# Designing an antibody Fv against a Pandoraea integrase

The target is an integrase from Pandoraea, possibly a single domain of the full protein. Its binding site is a mostly helical surface that mixes charged and nonpolar side chains.

Target sequence: MAAKVVKYSRDGVIYYEIRGALPDGTRYVDRVGFSERELGFRHLVAARIKLLRTEYAAACSKVREECAADVVTPRWVKQLIF

Starting antibody Fv: VH: EVQLVESGGGLVQPGGSLRLSCAASGFTISDSFMHWVRQAPGKGLEWVGWIDPDDGDTDYADSVKGRFTISADTSKNTAYLQMNSLRAEDTAVYYCARLSPGLGYWGQGTLVTVSS VL: DIQMTQSPSSLSASVGDRVTITCRASQDVDEYLAWYQQKPGKAPKLLIYSASRLQSGVPSRFSGSGSGTDFTLTISSLQPEDFATYYCQQDFSNNDTFGQGTKVEIK

Backbone model:
């Protein structure tokens, strides 16, 4: 289940937004915005976009750890059984 | 747990070449930028360069541009620093570091001595 | 290239003192400024990123402030384990640069 990164402009700022699902089935959204000046620095831009993916992966790992510690039905299983 | 282990340092004559390795574990190097930073004995930190292992993009400090090349092998989860045309002023401990954000993870360094 | 200048180059202080180290960038780096601590014979350790954000596991006596060109690292109450050299680093431009370092010695 790969997260998607979408790009959009709002009020003169370029946003990169990651959207995905956590292992418990809840929605994950995060974003970073760049001014025109910041967009001129490829390392800065690429590093912040990678950070979106890294933080999403860390959030997924944290939820997996919490679910593994819970002996009751995991949250995502309850959401899938409707 | 994230770990970075540098290797390949040693004694080399001026004009010589040396290749350093940075073996990463606990994360996938293509998820981050990898940096090389050096420190001459008794001196401060000097940024050497970075690589984006996803696409092979790099940049370098002016002091090493044209002589040093950073590369990565994602199948081995390892970054490399190829050092050519070495000079006495390149004598330093060489660190690799992972960006996450800031340089949050560092190896313990490998010593390169350039001396006749 | 963006040059980073630290002040002072060294200082001596007593346990319990408030210590302030400054870093000046030759160009505006927004908030893209990090602080590192290095002890003799060890790799650097990240303390502060994005000018003011405390890295996980770093004691709360460390704080960072500033934006643009002028930045400050503050140690609110110096401890014996804070004997080290401190570096700032800008990572705004494609060519990262470090300050020259500030050595903190415990009296």
């Amino acid at each position: 289940m790969a997260a998607k990164v979408v790009k959009y402009s709002r009020d003169g700022v370029i946003y990169y937004e990651i959207r995905g699902a956590l292992p418990d089935g809840t929605r994950y959204v995060d974003r970073v915005g760049f001014s025109e000046r910041e967009l001129g620095f490829r390392h800065l831009v690429a590093a912040r976009i990678k950070l979106l993916r890294t933080e999403y992966a860390a959030a997924c790992s944290k939820v997996r750890e919490e679910c593994a510690a819970d002996v009751v039905t995991p949250r995502w299983v309850k959401q899938l059984i409707f | 747990e994230v770990q970075l282990v540098e290797s390949g340092g040693g004694l080399v004559q001026p004009g010589g070449s040396l290749r350093l390795s940075c073996a990463a574990s606990g994360f996938t190097i293509s998820d981050s930028f990898m940096h090389w930073v050096r420190q001459a004995p008794g001196k401060g930190l000097e940024w050497v360069g970075w690589i984006d292992p996803d696409d092979g993009d790099t940049d370098y400090a002016d002091s090493v541009k044209g002589r040093f090349t950073i590369s990565a092998d994602t199948s081995k989860n390892t970054a490399y620093l190829q050092m050519n045309s070495l000079r006495a002023e390149d004598t330093a401990v060489y660190y690799c570091a992972r960006l996450s954000p800031g340089l949050g993870y560092w190896g313990q360094g490998t010593l390169v001595t350039v001396s006749s | 290239d963006i040059q980073m200048t630290q002040s002072p180059s060294s200082l001596s202080a007593s346990v319990g003192d408030r210590v302030t180290i400054t870093c000046r960038a030759s160009q505006d780096v927004d908030e893209y400024l990090a602080w590192y601590q290095q002890k003799p014979g060890k790799a650097p350790k990240l303390l502060i990123y994005s000018a003011s954000r405390l890295q996980s596991g770093v004691p709360s006596r460390f704080s960072g402030s500033g934006s643009g060109t002028d930045f400050t690292l503050t140690i609110s109450s110096l401890q014996p384990e804070d004997f080290a050299t401190y570096y700032c680093q800008q990572d705004f431009s494609n060519n990262d640069t470090f300050g020259q370092g500030t050595k903190v010695e415990i009296k």

Residues are numbered sequentially along each chain, not by an antibody scheme. The site lies between target S35 and T54. At the start, the heavy chain covers target R42, H43, A46, A47, K50 and L51, while the light chain mainly meets R37, E38, F41 and L44.

All structures and binding effects here are computed, not measured. Each step makes one or more substitutions in the template, the best design so far, and is judged against it.

## Step 1: light-chain N94M

When light-chain N94M enters the binder, predicted affinity falls. The asparagine rests against target F41 and hydrogen-bonds to the backbone of R42 and H43. Methionine has no amide to make these bonds, which may explain the loss, although the variant cannot be placed reliably on the target. The template is unchanged.

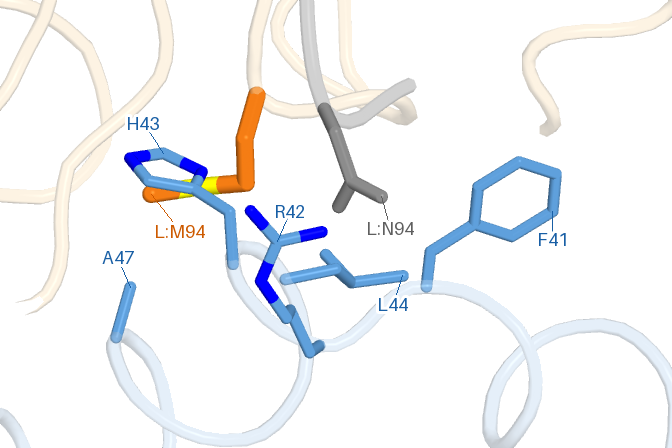
Light-chain N94M laid onto the template's pose, with the old side chain gray, the new one orange, and target F41, R42, H43, L44 and A47 blue. Each close-up shows one of several predicted models, with close polar atoms joined by dashes; the description keeps to bonds found in a majority of the models.

## Step 2: heavy-chain P101A

Heavy-chain P101A is predicted to help binding. The proline, in CDR-H3, lies against target L51, whereas alanine only grazes it. Reduced contact does not explain the gain; perhaps the loop settles better without the rigid proline ring. The substitution joins the template.

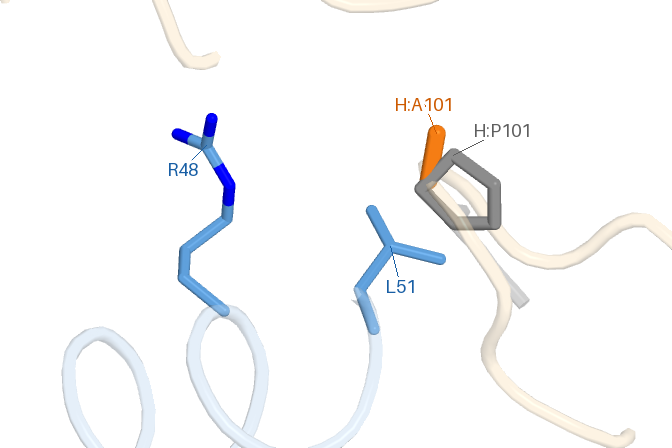
Heavy-chain P101A beside target R48 and L51.

## Step 3: heavy-chain F33S/D59N and light-chain D30T/S93A

Modelled binding after heavy-chain F33S/D59N and light-chain D30T/S93A deteriorates sharply. In the template, heavy-chain F33 covers target H43, A46, A47 and K50, and light-chain S93 touches target F41. Heavy-chain D59 and light-chain D30 form salt bridges with target R42 and R37, respectively. The variant gives up the ring and those charges and has no dependable pose. No single substitution can be blamed, and none is kept.

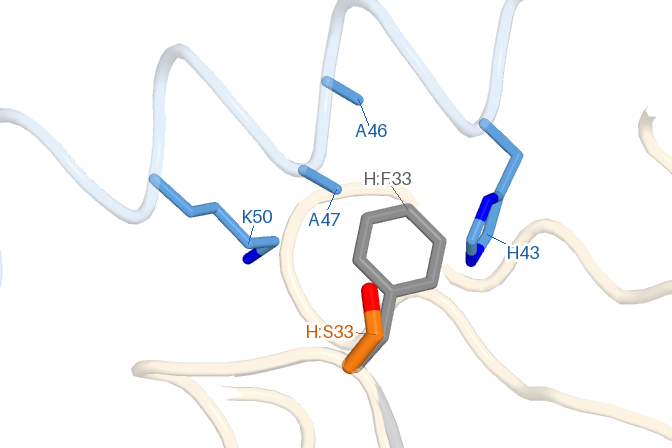
Heavy-chain F33S laid onto the template's pose, with target H43, A46, A47 and K50.

## Step 4: light-chain F92L

Given light-chain F92L, the binder is expected to bind better. The phenylalanine, in CDR-L3, contacts target R37, F41 and L44; leucine retains only F41. Elsewhere, light-chain S50 gains a hydrogen bond to target R48, while target R42 loses its packing with heavy-chain D57 and its backbone bond with light-chain N94. The smaller nonpolar side chain may let the light chain seat more comfortably. Leucine is carried forward.

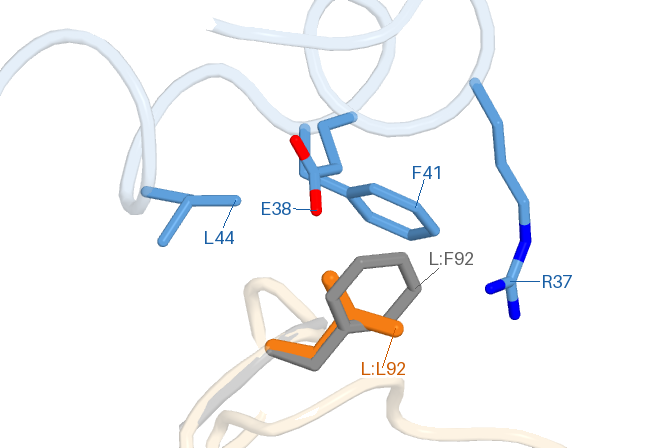
Light-chain F92L among target R37, E38, F41 and L44.

## Step 5: heavy-chain S32F and light-chain D30E/Y32H/N95H

With heavy-chain S32F and light-chain D30E/Y32H/N95H in place, predicted affinity rises. Heavy-chain F32 packs against target T54, which serine hardly reaches. Light-chain E30 keeps the salt bridge to target R37 and now touches E38, still close to that like charge. Light-chain H32 preserves tyrosine's hydrogen bond to target E38 and its contact with L44, but gives up packing against E38 and R48.

Light-chain position 95 makes no steady contact before or after. Light-chain N94 regains its backbone bond to target R42, and light-chain S50 loses its bond to target R48. The added packing may contribute, but the gain belongs to the whole set, which enters the template.

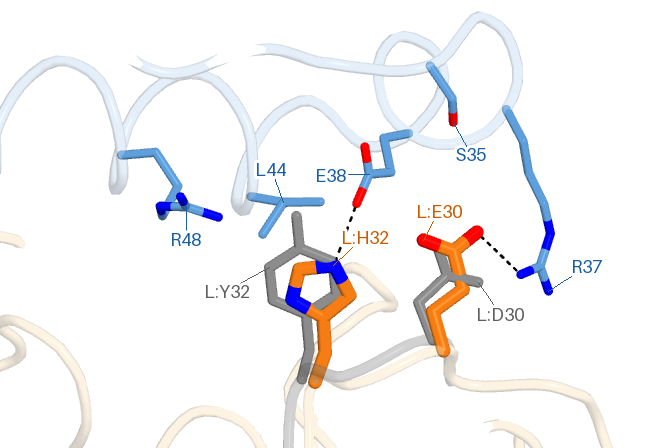
Light-chain D30E/Y32H with target S35, R37, E38, L44 and R48.

## Step 6: heavy-chain F33E

Heavy-chain F33E is predicted to hinder binding severely. The CDR-H1 ring lies across target H43, A46, A47 and K50, and with glutamate no reliable pose emerges. A patch centred on alanines probably offers too little to repay the cost of stripping water from a carboxylate. Phenylalanine stays.

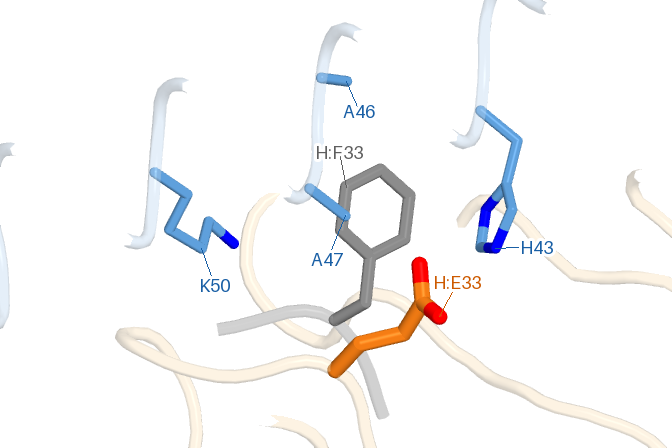
Heavy-chain F33E with target H43, A46, A47 and K50.

## Step 7: light-chain D28G

Computed binding after light-chain D28G remains comparable. The hydrogen bond from this CDR-L1 position to target R37 uses the binder's backbone, so glycine keeps it, and light-chain N94 picks up contact with target F41. The aspartate side chain appears dispensable, but without a clear gain the template retains it.

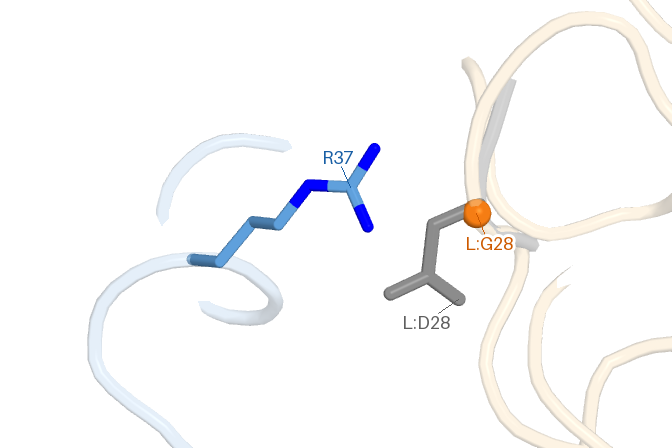
Light-chain D28G beside target R37.

## Step 8: heavy-chain F33Q

Given heavy-chain F33Q, the binder is expected to bind far worse. The ring that covers target H43, A46, A47 and K50 is gone, and the variant's placement is uncertain. Glutamine resembles glutamate but is neutral, so charge alone is unlikely to explain step 6; losing the flat ring is the common factor. The template stands.

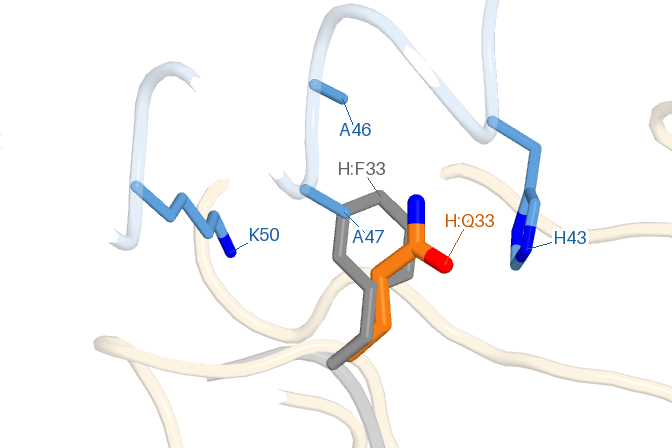
Heavy-chain F33Q with target H43, A46, A47 and K50.

## Step 9: heavy-chain F33D/H35R/D54Y and light-chain D91E

When heavy-chain F33D/H35R/D54Y and light-chain D91E go in together, predicted affinity falls steeply. Besides removing the ring, the set replaces heavy-chain H35, which hydrogen-bonds to target H43. Heavy-chain D54 and light-chain D91 only brush target K50 and L44, respectively. The new contacts cannot be assigned with confidence. Ring loss could suffice, given steps 6 and 8, but the effects are not separable, and the set is discarded.

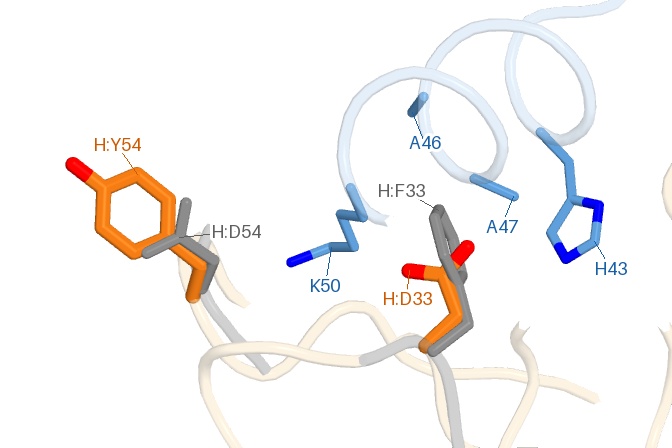
Heavy-chain F33D/D54Y laid onto the template's pose, with target H43, A46, A47 and K50.

## Step 10: heavy-chain S30D/D31P/F32Y/L99K

Heavy-chain S30D/D31P/F32Y/L99K greatly hinders modelled binding. Position 30 loses its backbone hydrogen bond to target K50. Yet heavy-chain P31 and Y32 lie against target T54, heavy-chain K99 reaches target A47, and heavy-chain D54 gains a salt bridge to target K50. These contacts do not explain so large a loss. Proline may strain CDR-H1, or the lysine charge may be poorly accommodated. None of the set is kept.

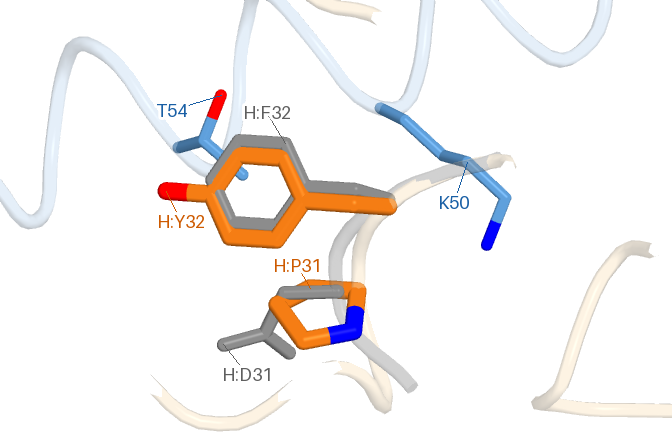
Heavy-chain D31P/F32Y beside target K50 and T54.

## Step 11: heavy-chain L99F

Predicted binding after heavy-chain L99F stays about the same. Leucine in this CDR-H3 position scarcely meets target H43 and A47. Phenylalanine packs against them, and heavy-chain H35 also gains packing with target H43. More contact need not make a better design, and the template keeps leucine.

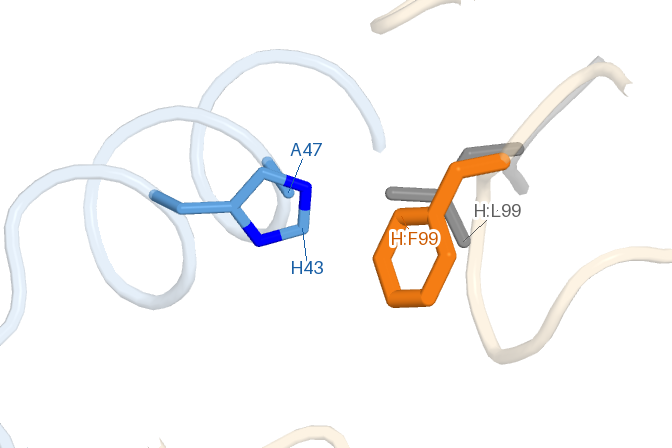
Heavy-chain L99F beside target H43 and A47.

## Step 12: heavy-chain F33H

Given heavy-chain F33H, the binder is expected to bind worse. Histidine preserves the contacts with target H43, A46, A47 and K50 and adds a hydrogen bond to H43. The loss is smaller than with glutamate or glutamine, suggesting that a flat ring supplies the shape and that a larger, nonpolar one suits the alanines better. Phenylalanine remains.

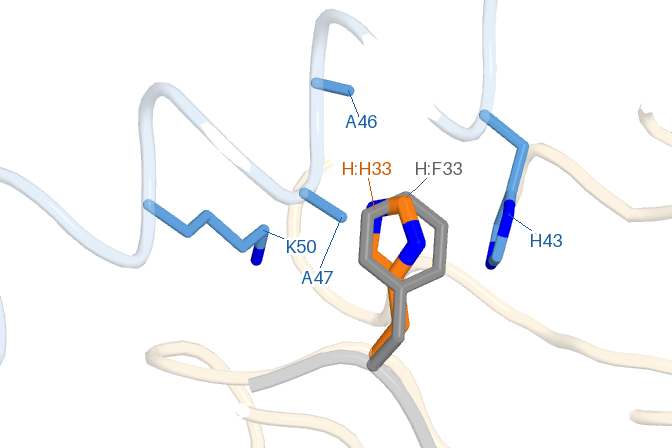
Heavy-chain F33H with target H43, A46, A47 and K50.

## Step 13: light-chain L92E

With light-chain L92E in the binder, predicted affinity drops sharply. Glutamate keeps leucine's contact with target F41 and adds a salt bridge to R37. Placing a charge beside nonpolar F41, with acidic target E38 nearby, may cost more than that bridge returns. The template keeps leucine.

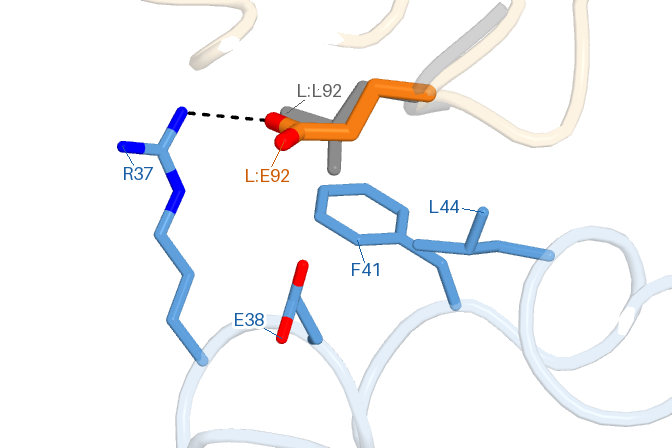
Light-chain L92E among target R37, E38, F41 and L44.

## Step 14: light-chain N94E

Light-chain N94E is predicted to hinder binding. The position still hydrogen-bonds to the backbone of target R42 and H43 and now packs against F41 and R42. However, target R42 loses its packing with heavy-chain W50 and its bond to the backbone of heavy-chain T58. Together with step 1, this suggests that longer side chains fit poorly here. Asparagine stays.

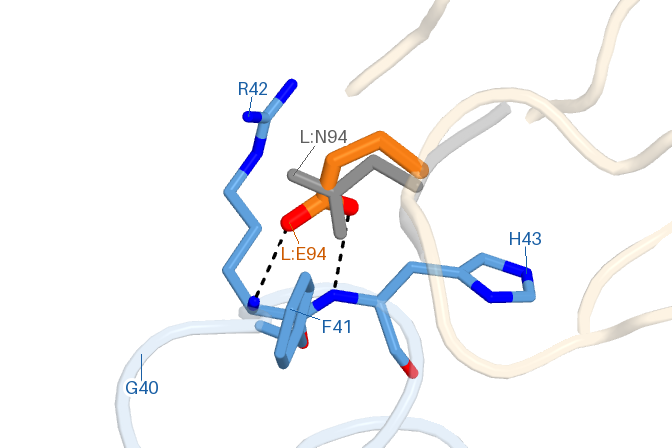
Light-chain N94E with target G40, F41, R42 and H43.

## Step 15: heavy-chain S30G/D31F and light-chain H32F/L92Y

Computed binding after heavy-chain S30G/D31F and light-chain H32F/L92Y deteriorates greatly. In the template, the backbone of heavy-chain S30 bonds to target K50, and heavy-chain D31 is peripheral. Light-chain F32 cannot make histidine's hydrogen bond to target E38, and light-chain Y92 restores bulk where leucine meets target F41. Either might hurt, but with no trustworthy pose the cause is unresolved. The template is unchanged.

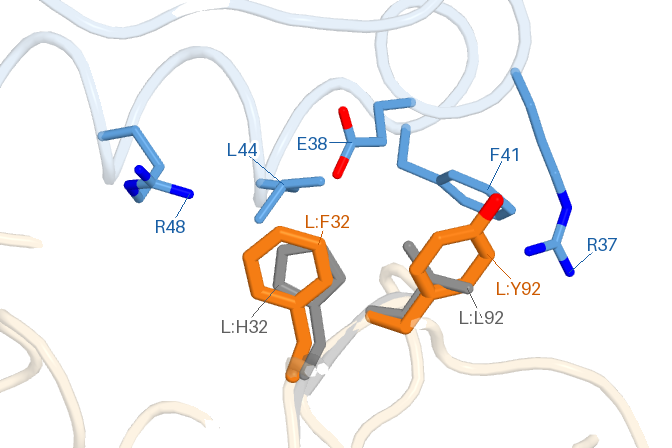
Light-chain H32F/L92Y laid onto the template's pose, with target R37, E38, F41, L44 and R48.

## Step 16: heavy-chain F32R

Given heavy-chain F32R, the binder is expected to bind less well. Phenylalanine rests on target T54, whereas arginine only skims K50, L51 and T54. Heavy-chain D31 gains packing with target T54 and heavy-chain D54 a salt bridge to target K50, without making up the difference. Lost ring packing and a positive charge near the lysine are plausible causes. Arginine is not adopted.

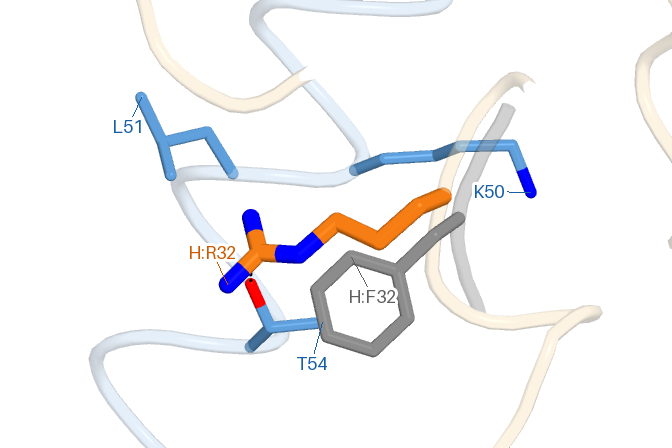
Heavy-chain F32R beside target K50, L51 and T54.

## Step 17: heavy-chain D52K

When heavy-chain D52K enters the binder, predicted affinity falls steeply. This CDR-H2 aspartate lies against target K50 and forms a salt bridge with it. Lysine presumably turns attraction into repulsion, and the variant finds no convincing pose. The template keeps aspartate.

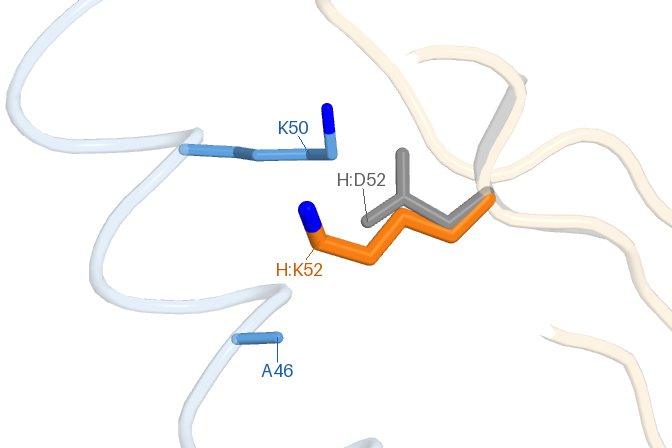
Heavy-chain D52K laid onto the template's pose, with target A46 and K50.

## Step 18: heavy-chain D57Y

Heavy-chain D57Y strongly hinders modelled binding. Tyrosine still touches target R42 but cannot replace the aspartate's salt bridge, and the arginine also loses its interactions with heavy-chain W50, T58 and D59. New salt bridges, from heavy-chain D55 to target R42 and from light-chain D28 to target R37, do not compensate. The aspartate seems to organize the CDR-H2 network around the arginine, and it is retained.

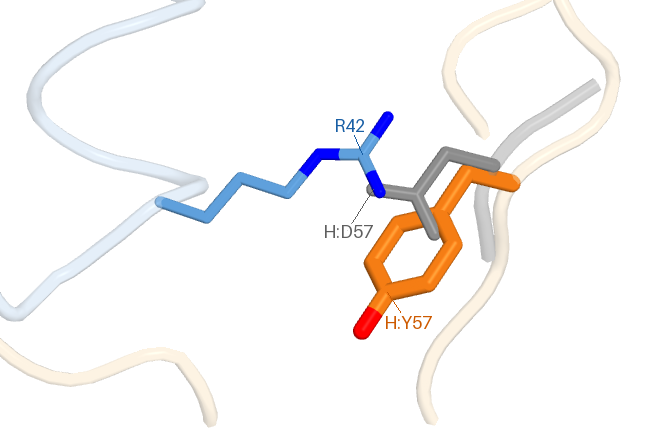
Heavy-chain D57Y beside target R42.

## The final design: heavy-chain S32F/P101A and light-chain D30E/Y32H/F92L/N95H

The best design combines the substitutions of steps 2, 4 and 5. It is predicted to bind far better than the starting Fv, and its interface is modelled with confidence.

Final sequence: VH: EVQLVESGGGLVQPGGSLRLSCAASGFTISDFFMHWVRQAPGKGLEWVGWIDPDDGDTDYADSVKGRFTISADTSKNTAYLQMNSLRAEDTAVYYCARLSAGLGYWGQGTLVTVSS VL: DIQMTQSPSSLSASVGDRVTITCRASQDVEEHLAWYQQKPGKAPKLLIYSASRLQSGVPSRFSGSGSGTDFTLTISSLQPEDFATYYCQQDLSNHDTFGQGTKVEIK

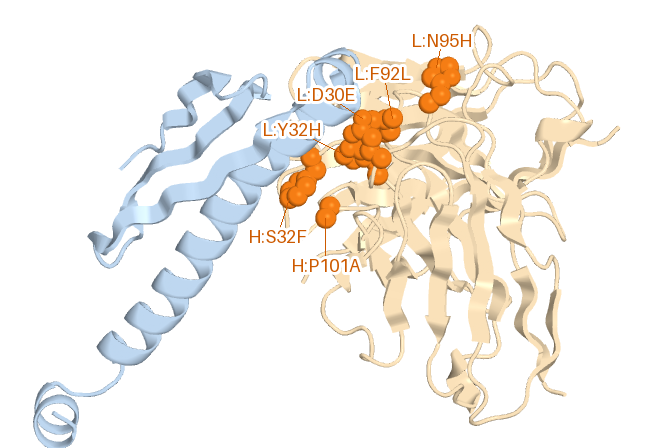
The whole final complex, with the target pale blue, the binder pale orange and the side chains that differ from the start as orange spheres.

## What this target wants from a binder

The predictions favor a nonpolar aromatic ring at heavy-chain 33, over target H43, A46, A47 and K50. Histidine is a poorer substitute, and glutamate and glutamine are much poorer. Around the ring, they favor acids facing the target's basic residues: heavy-chain D52 for target K50, and heavy-chain D57, alongside W50, T58 and D59, for target R42.

On the light chain, they favor leucine at 92, against target F41, over phenylalanine or glutamate, and a compact asparagine at 94 for the backbone of target R42 and H43. Heavy-chain F32 and light-chain E30 and H32 engage target T54, R37 and E38, respectively, though their gain comes as part of a set. Alanine is preferred to proline at heavy-chain 101, while heavy-chain 99 tolerates phenylalanine and light-chain 28 tolerates glycine.

The predictions argue against removing the central ring, replacing the acids at heavy-chain 52 and 57, or setting a charge against the target's nonpolar patches, even when the substitution adds a contact of its own.